Student: Which surface of the bacterial phosphoheptose isomerase does this nanobody cover?

Target: MNTDFGNRFAGLIRDQLKASAEVKLKIAETILPDILEAGQEITLRLKAGGTLFFCGNGGSAADSQHLTAELVSRLRMERAAIPAVALTTDTSILTAMANDYDYSQIFSRQVEALGRKGDVLLGISTSGNAANVIEAMKVAKRTGLYRIGLLGKNGGKLKDFVDTAVIVPSFDTQRIQEGHITIGHILCDIVEQVLFGQA

Starting nanobody: EVQLVESGGGLVQPGGSLRLSCTASGMTVRPLYYGWYRQAPGNQRELAATIFALGFPYYADSVKGRFTISRDKNTVYLQMNSLKPEDTAVYYCHLLLKISPHNYESYWGQGTQVTVSS

This is the structural model for those sequences.
Amino acid sequence: MNTDFGNRFAGLIRDQLKASAEVKLKIAETILPDILEAGQEITLRLKAGGTLFFCGNGGSAADSQHLTAELVSRLRMERAAIPAVALTTDTSILTAMANDYDYSQIFSRQVEALGRKGDVLLGISTSGNAANVIEAMKVAKRTGLYRIGLLGKNGGKLKDFVDTAVIVPSFDTQRIQEGHITIGHILCDIVEQVLFGQA
Amino acid sequence: EVQLVESGGGLVQPGGSLRLSCTASGMTVRPLYYGWYRQAPGNQRELAATIFALGFPYYADSVKGRFTISRDKNTVYLQMNSLKPEDTAVYYCHLLLKISPHNYESYWGQGTQVTVSS
């Protein structure tokens, strides 16, 4: 590295990569039971014919559709499609709800329309305080969906609105998001293996 | 109250087999998983095998292919084949139970001794 660019940013790069690794080790140490519960409860409901719904904002909206694709398409093995829906992708629904009602209702309305007893709602919020995710969890509760939060920091308000809270042990949003997608892939792998691994 | 009752330990020659069983009672909710841990003298307690409520097993590398975990309702079994002297340990039945909305607790049996010696 030269004395200009390299000196300024080598530490930043190294520190962020190290922090990301450390958060994943801490996940394995401290929240493994929550991840196991989430995987088990998702699998139970999918076996019974339920559907897995995802929601979240920003990077968590991207995670929602990313994880949906892993289930509908495939992750590691050739197998039948797994029923999953991202509530983050229909811009007509999102803009109509935001314009005609309120942005807090953009996911909850879709849970009301599509969710059935025995389905699963997985909400993704790094702060645990996303209002539109909270509103979706309220509808999910009264409709009988199993409620999972992929959260961070101290879990925010959402930890009290879900059946299983998976709280990434970090206060750094980007490190939390890295934990979320890692956990999401692990959950998809668990689901795939349990549903199809014993053909 | 949660109780775990183990049985099936004993003395066996290398290459032999034993079957451990553990009956769990007093749970108010379904356990997340059941497991068998083992502790050799002077060592930390280590995982040997677990089984989830759906019957999905996991094995430590040191026992994979030789041990089989299974469950029938509230009784969990560990079939131990091709036993080696290094398998000598106290084996503990374990379950993980959600005791409140956001808290899990481990419950342990008293342990059963497995000794592999000629």

Tutor: Mainly a helical face running from target P33 to L44, plus nearby residues around D163 and V194. Both chains are numbered sequentially, without an antibody scheme. Every structure and binding effect we discuss is a computational prediction rather than a measurement.

Student: Binder L54, in CDR2, rests against target T43 and L44. Binder Y104, in CDR3, lies on target P33, D34 and E37, hydrogen bonding to both acids. Any binding penalty from L54V with Y104F?

Tutor: None; the prediction is a bonus, and this design becomes the current lead. V54 touches target L44 and V194, while F104 keeps the tyrosine's packing without its hydrogen bonds. Those bonds seem dispensable, and valine may suit its hydrophobic neighbors, but neither substitution can be credited alone.

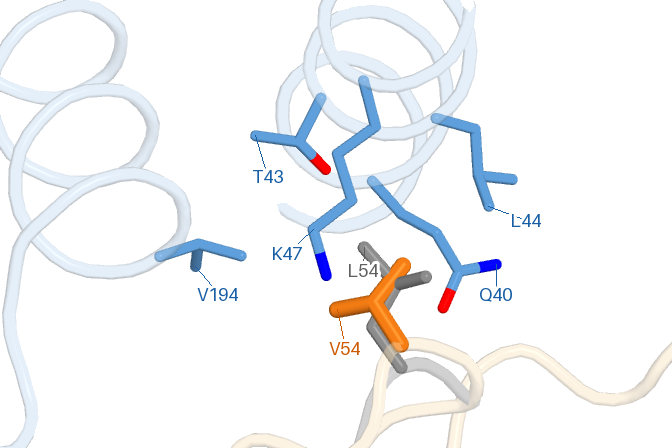
L54V beside target T43, L44 and V194, with the old side chain gray, the new one orange and target residues blue. Only one of the repeated predictions is pictured each time, with dashes for its possible hydrogen bonds; some don't hold up in repeat predictions, and the text doesn't count them.

Student: Binder A53, in CDR2, sits against target Q40 and hydrogen bonds to it through the backbone. Is the interaction likely to be reinforced by A53N?

Tutor: No, likely undermined. The variant has no reliable pose, so its contacts are unknown. With the backbone so close to the target, there may be little room beyond alanine's methyl group.

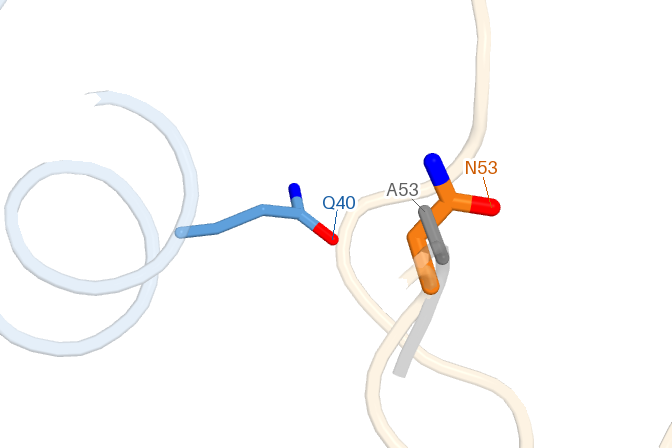
A53N with target Q40.

Student: Binder L32, in CDR1, nestles among target P33, L36, E37 and Q40. Is L32Y a gain or a loss for binding?

Tutor: A large predicted loss, with no trustworthy placement on the target. Leucine probably fits this stretch of helix in a way that a longer, flat ring cannot.

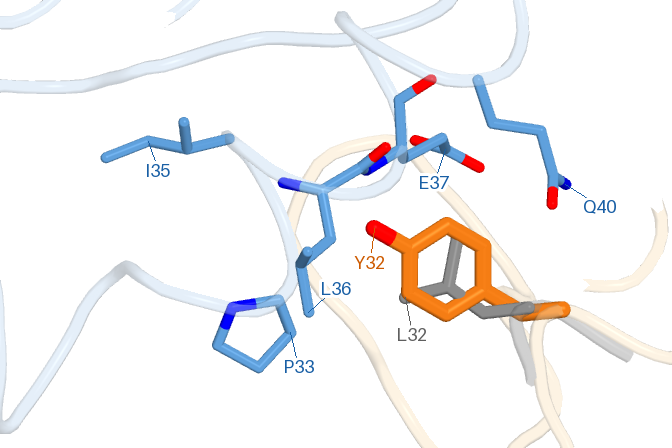
L32Y overlaid on the earlier design's pose, near target P33, L36, E37 and Q40.

Student: The current lead's F104 covers target P33, D34 and E37. Is F104I worth synthesizing if I want tighter binding?

Tutor: No, it is predicted to bind far worse, and its position on the target becomes uncertain. Isoleucine is hydrophobic too, but shorter and branched near the backbone, so it may fail to cover the same surface.

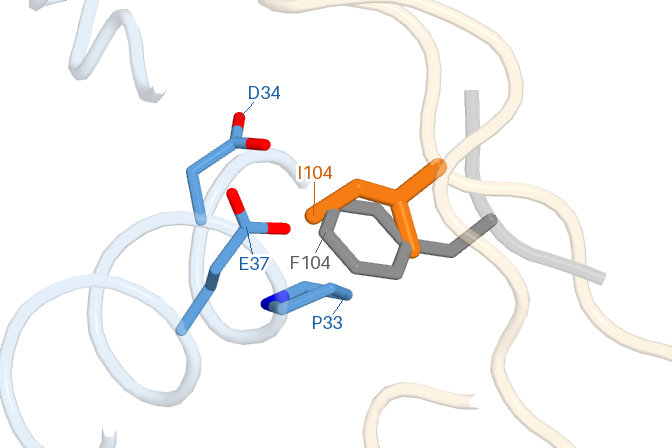
F104I with target P33, D34 and E37.

Student: Leucine branches farther out. Does F104L, replacing that same ring on target P33, D34 and E37, make the binder stickier?

Tutor: No, much less sticky in the prediction, again without a dependable pose. Tyrosine and phenylalanine both sit here while both aliphatic replacements fare badly, which suggests that a flat aromatic face matters.

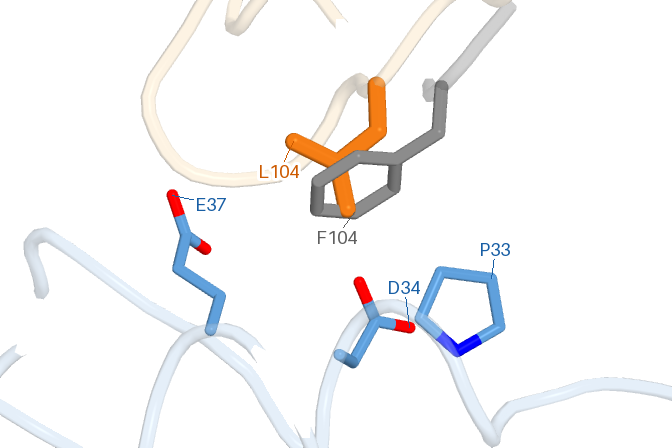
F104L with target P33, D34 and E37.

Student: In CDR2, binder F52 touches target L36, and binder V54 touches target L44 and V194. Do F52T and V54Q together improve binding?

Tutor: No, predicted binding drops sharply, and no convincing arrangement emerges. Both substitutions put polar groups against hydrophobic residues, which could be costly, though I cannot divide the blame.

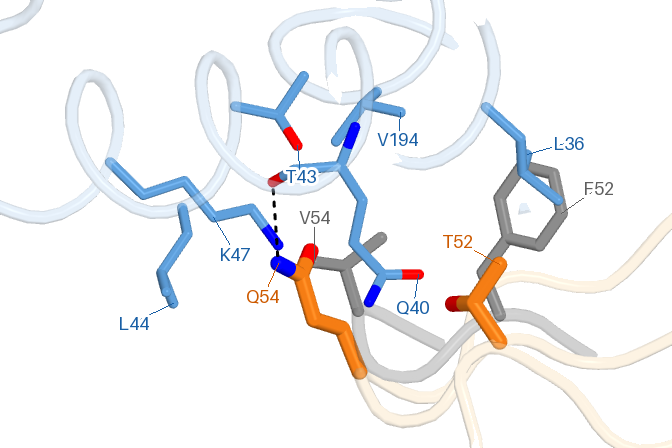
F52T and V54Q, with target residues including L36, L44 and V194.

Student: Binder L32 lies against target P33, L36, E37 and Q40, and binder V54 against target L44 and V194. Any penalty from L32V with V54A?

Tutor: Yes, a heavy predicted penalty, and the pose is unresolved. Shrinking both side chains may leave gaps at the interface, although either substitution might account for the result.

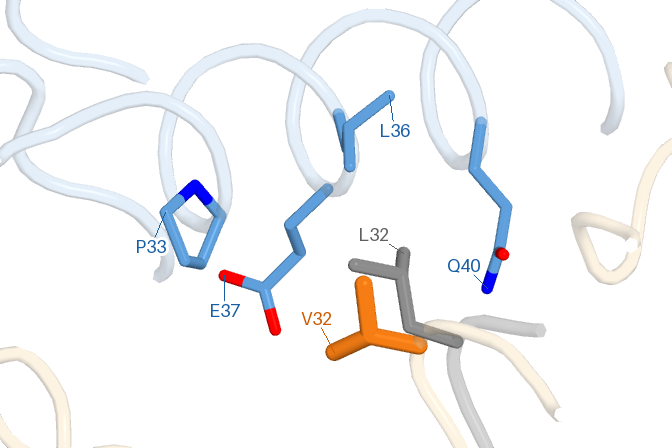
L32V with target P33, L36, E37 and Q40.

Student: Binder R30, in CDR1, forms a salt bridge with target E41. Is R30Y likely to reinforce the interaction?

Tutor: No, it likely weakens it. Y30 finds no lasting contact, and binder V54 loses touch with target V194. Removing the positive charge opposite the glutamate is a plausible cause.

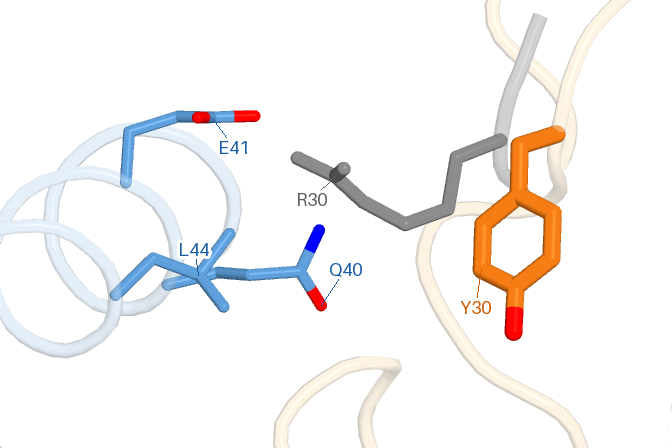
R30Y with target Q40, E41 and L44.

Student: Binder F56, in CDR2, leans on target Q193 and V194. Would you call F56L a gain or a loss?

Tutor: Seemingly neither; the prediction is a wash, so the current lead keeps F56. Leucine retains target V194 and gives up Q193, suggesting that a hydrophobic contact with the valine is enough.

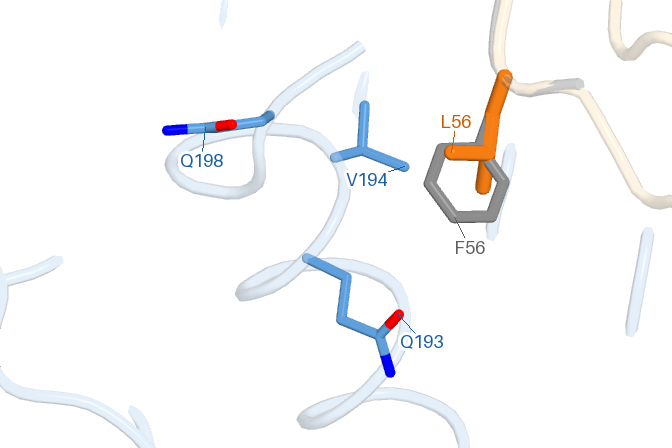
F56L with target Q193, V194 and Q198.

Student: In CDR3, binder P101 has no consistent contact, and binder H102 rests on target K159. Is P101L with H102N worth making for tighter binding?

Tutor: Yes, the predicted improvement is large, and this becomes the current lead. L101 packs against target K159 and A165. N102 hydrogen bonds to target D34 and the backbone of A165. Leucine seems to add nonpolar surface while asparagine's amide links the target's helix and strand, but their separate contributions are unknown.

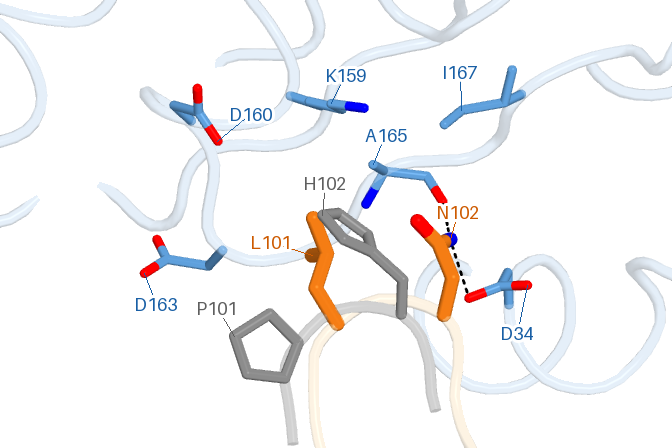
P101L and H102N, with target residues including D34, K159 and A165.

Student: Binder S100, next door, makes no regular contact with the target. Does S100R make the binder stickier?

Tutor: No, it is predicted to be about equally sticky, so S100 stays. Binder L101 picks up target T164, but the arginine finds no stable partner. A charge probably offers little without something to pair with.

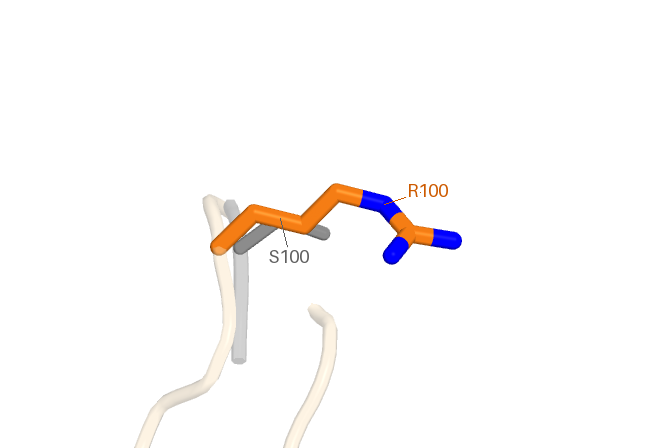
S100R, with no target residue close enough to be drawn.

Student: Back to binder F56, on target Q193 and V194. Does F56Y make it bind better?

Tutor: No, predicted binding stays about the same, and F56 is retained. Tyrosine touches the same residues, and its hydroxyl gains no evident hydrogen bond. Together with the leucine result, this suggests a tolerant position.

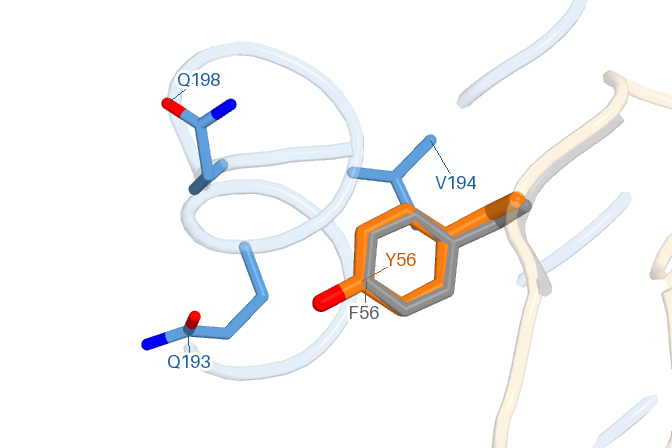
F56Y with target Q193, V194 and Q198.

Student: Binder P57, in CDR2, contacts A199 at the target's C-terminus. Any binding penalty from P57T?

Tutor: None; it brings a predicted benefit and joins the current lead. T57 only grazes target Q198. Elsewhere, binder Y33 regains contact with target L36, while binder A53 stops packing against target Q40. These contacts do not clearly explain the gain; perhaps removing proline lets the loop settle differently.

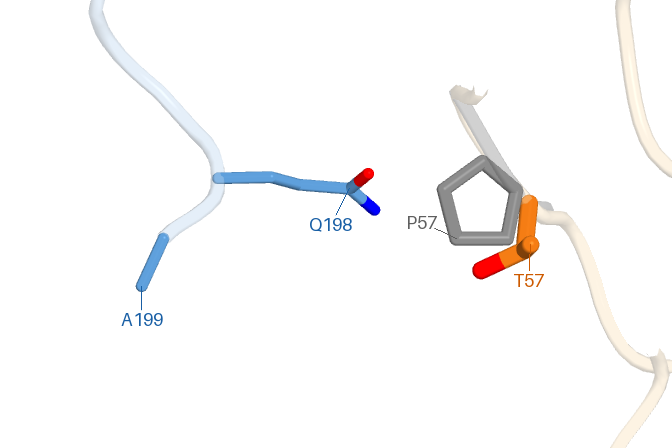
P57T with target Q198 and A199.

Student: Binder V54 now packs against target Q40, T43, L44 and V194, with backbone hydrogen bonds to Q40 and K47. Binder K98, in CDR3, lies along target E37, forms a salt bridge with it, and hydrogen bonds to the backbone of target D163. Are V54Y and K98R likely to reinforce the interaction?

Tutor: No, they likely undermine it severely, leaving no credible pose. Tyrosine may crowd valine's niche, and arginine keeps the charge but changes the bonding geometry. Either could be responsible.

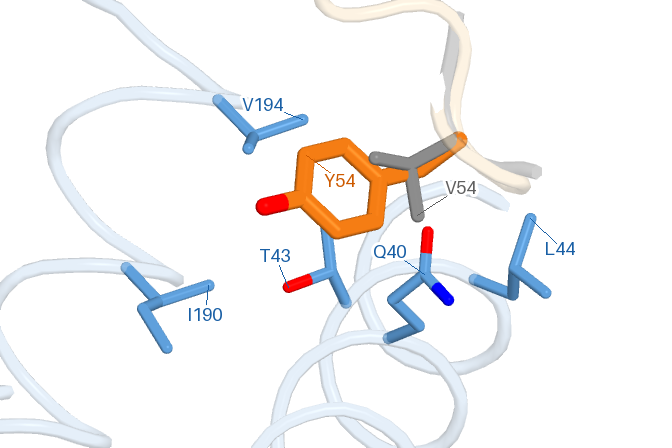
V54Y overlaid on the earlier design's pose, near target Q40, T43, L44 and V194.

Student: Binder L32 touches target P33, L36 and E37, and both it and binder A53 make backbone hydrogen bonds with target Q40. Is L32F with A53W a gain or a loss?

Tutor: Seemingly a large loss in predicted binding. F32 touches target L36, E37 and Q40, W53 has no persistent contact, and both hydrogen bonds disappear. Binder F56 now meets target Q40 and L44, but binder R30, Y33 and V54 lose target E41, L36 and T43, respectively. The added bulk, from either ring or both, probably shifts the binder.

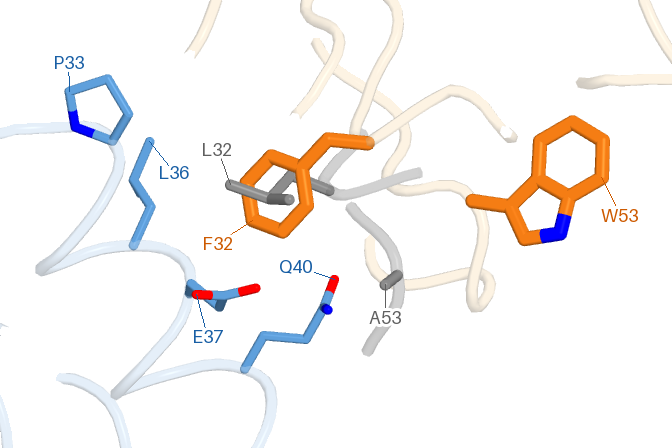
L32F and A53W with target P33, L36, E37 and Q40.

Student: Binder R30 pairs with target E41 and touches L44, while binder L96, in CDR3, just brushes target P33. Is R30Y with L96W worth synthesizing?

Tutor: No, it probably binds much worse. W96 reaches the target's L32, P33 and L36, but Y30 loses its hold, and binder V54 loses target T43, V194 and the hydrogen bond to K47. R30Y was already unfavorable in an earlier background, so tryptophan's own effect is unclear; its new contacts do not rescue the pair.

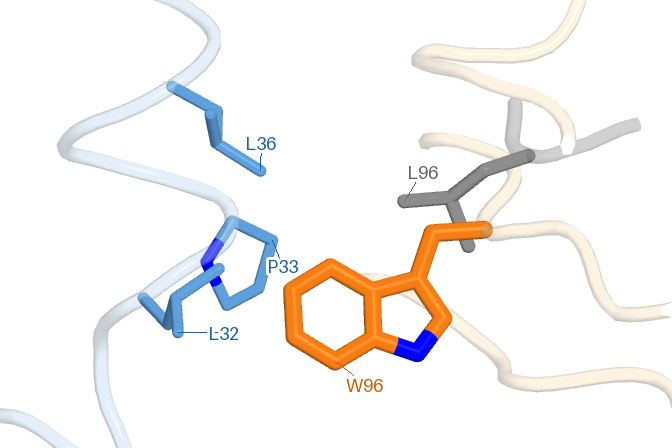
L96W with target L32, P33 and L36.

Student: Binder Y33, in CDR1, rests on target L36, and binder T57 skims target Q198. Do Y33H and T57N make it stickier?

Tutor: No, less sticky according to the prediction. H33 scarcely reaches target L36, and N57 has no sustained contact. The smaller, more polar ring may cover leucine poorly, though T57N could contribute too.

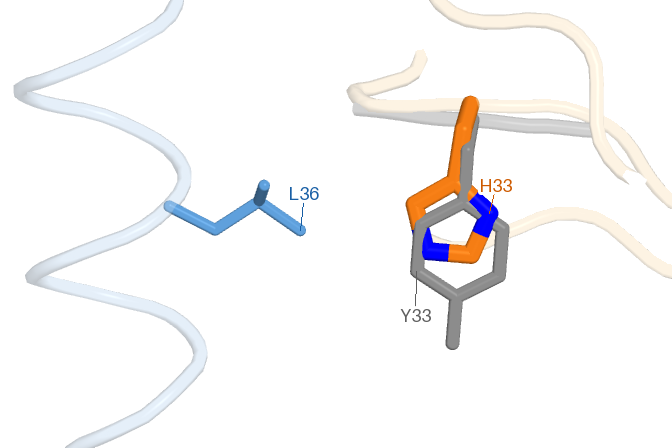
Y33H with target L36.

Student: Which design is best overall?

Tutor: The one carrying L54V, P57T, P101L, H102N and Y104F. It is predicted to bind far better than the starting nanobody, with a confidently modelled interface.

Final nanobody: EVQLVESGGGLVQPGGSLRLSCTASGMTVRPLYYGWYRQAPGNQRELAATIFAVGFTYYADSVKGRFTISRDKNTVYLQMNSLKPEDTAVYYCHLLLKISLNNFESYWGQGTQVTVSS

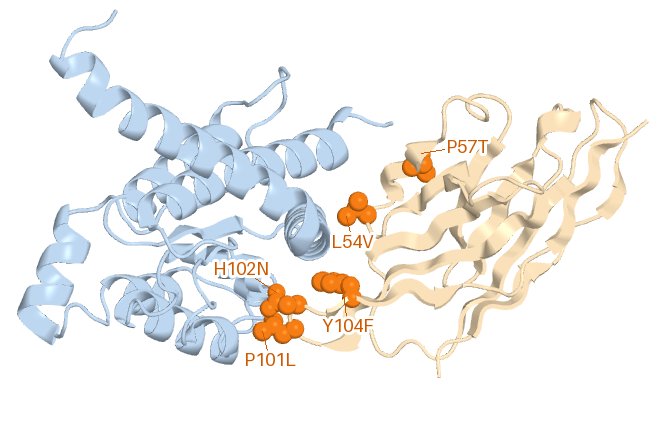
The whole final complex, with the target pale blue, the binder pale orange and side chains that differ from the start as orange spheres.

Student: What does this target want from a binder?

Tutor: The predictions favor closely fitted hydrophobic side chains along the helix: binder L32 and an aromatic ring at 104 around target P33 and E37, binder Y33 and F52 on target L36, and a small A53 beside target Q40. Binder V54 fits between target L44 and V194, though the evidence for 33, 52 and 54 comes only from paired substitutions.

Around that core, they favor positive charges at binder 30 and 98, facing target E41 and E37, and the L101 and N102 pair reaching target K159, A165 and D34. Threonine is preferred to proline at binder 57. Binder 56 accepts leucine or either ring tried, and arginine at binder 100 adds nothing evident.

The predictions argue against enlarging binder 32 or 53, replacing the ring at 104 with an aliphatic side chain, or giving up R30's salt bridge. Every move away from V54 also fares badly, always alongside another substitution, so that position deserves caution.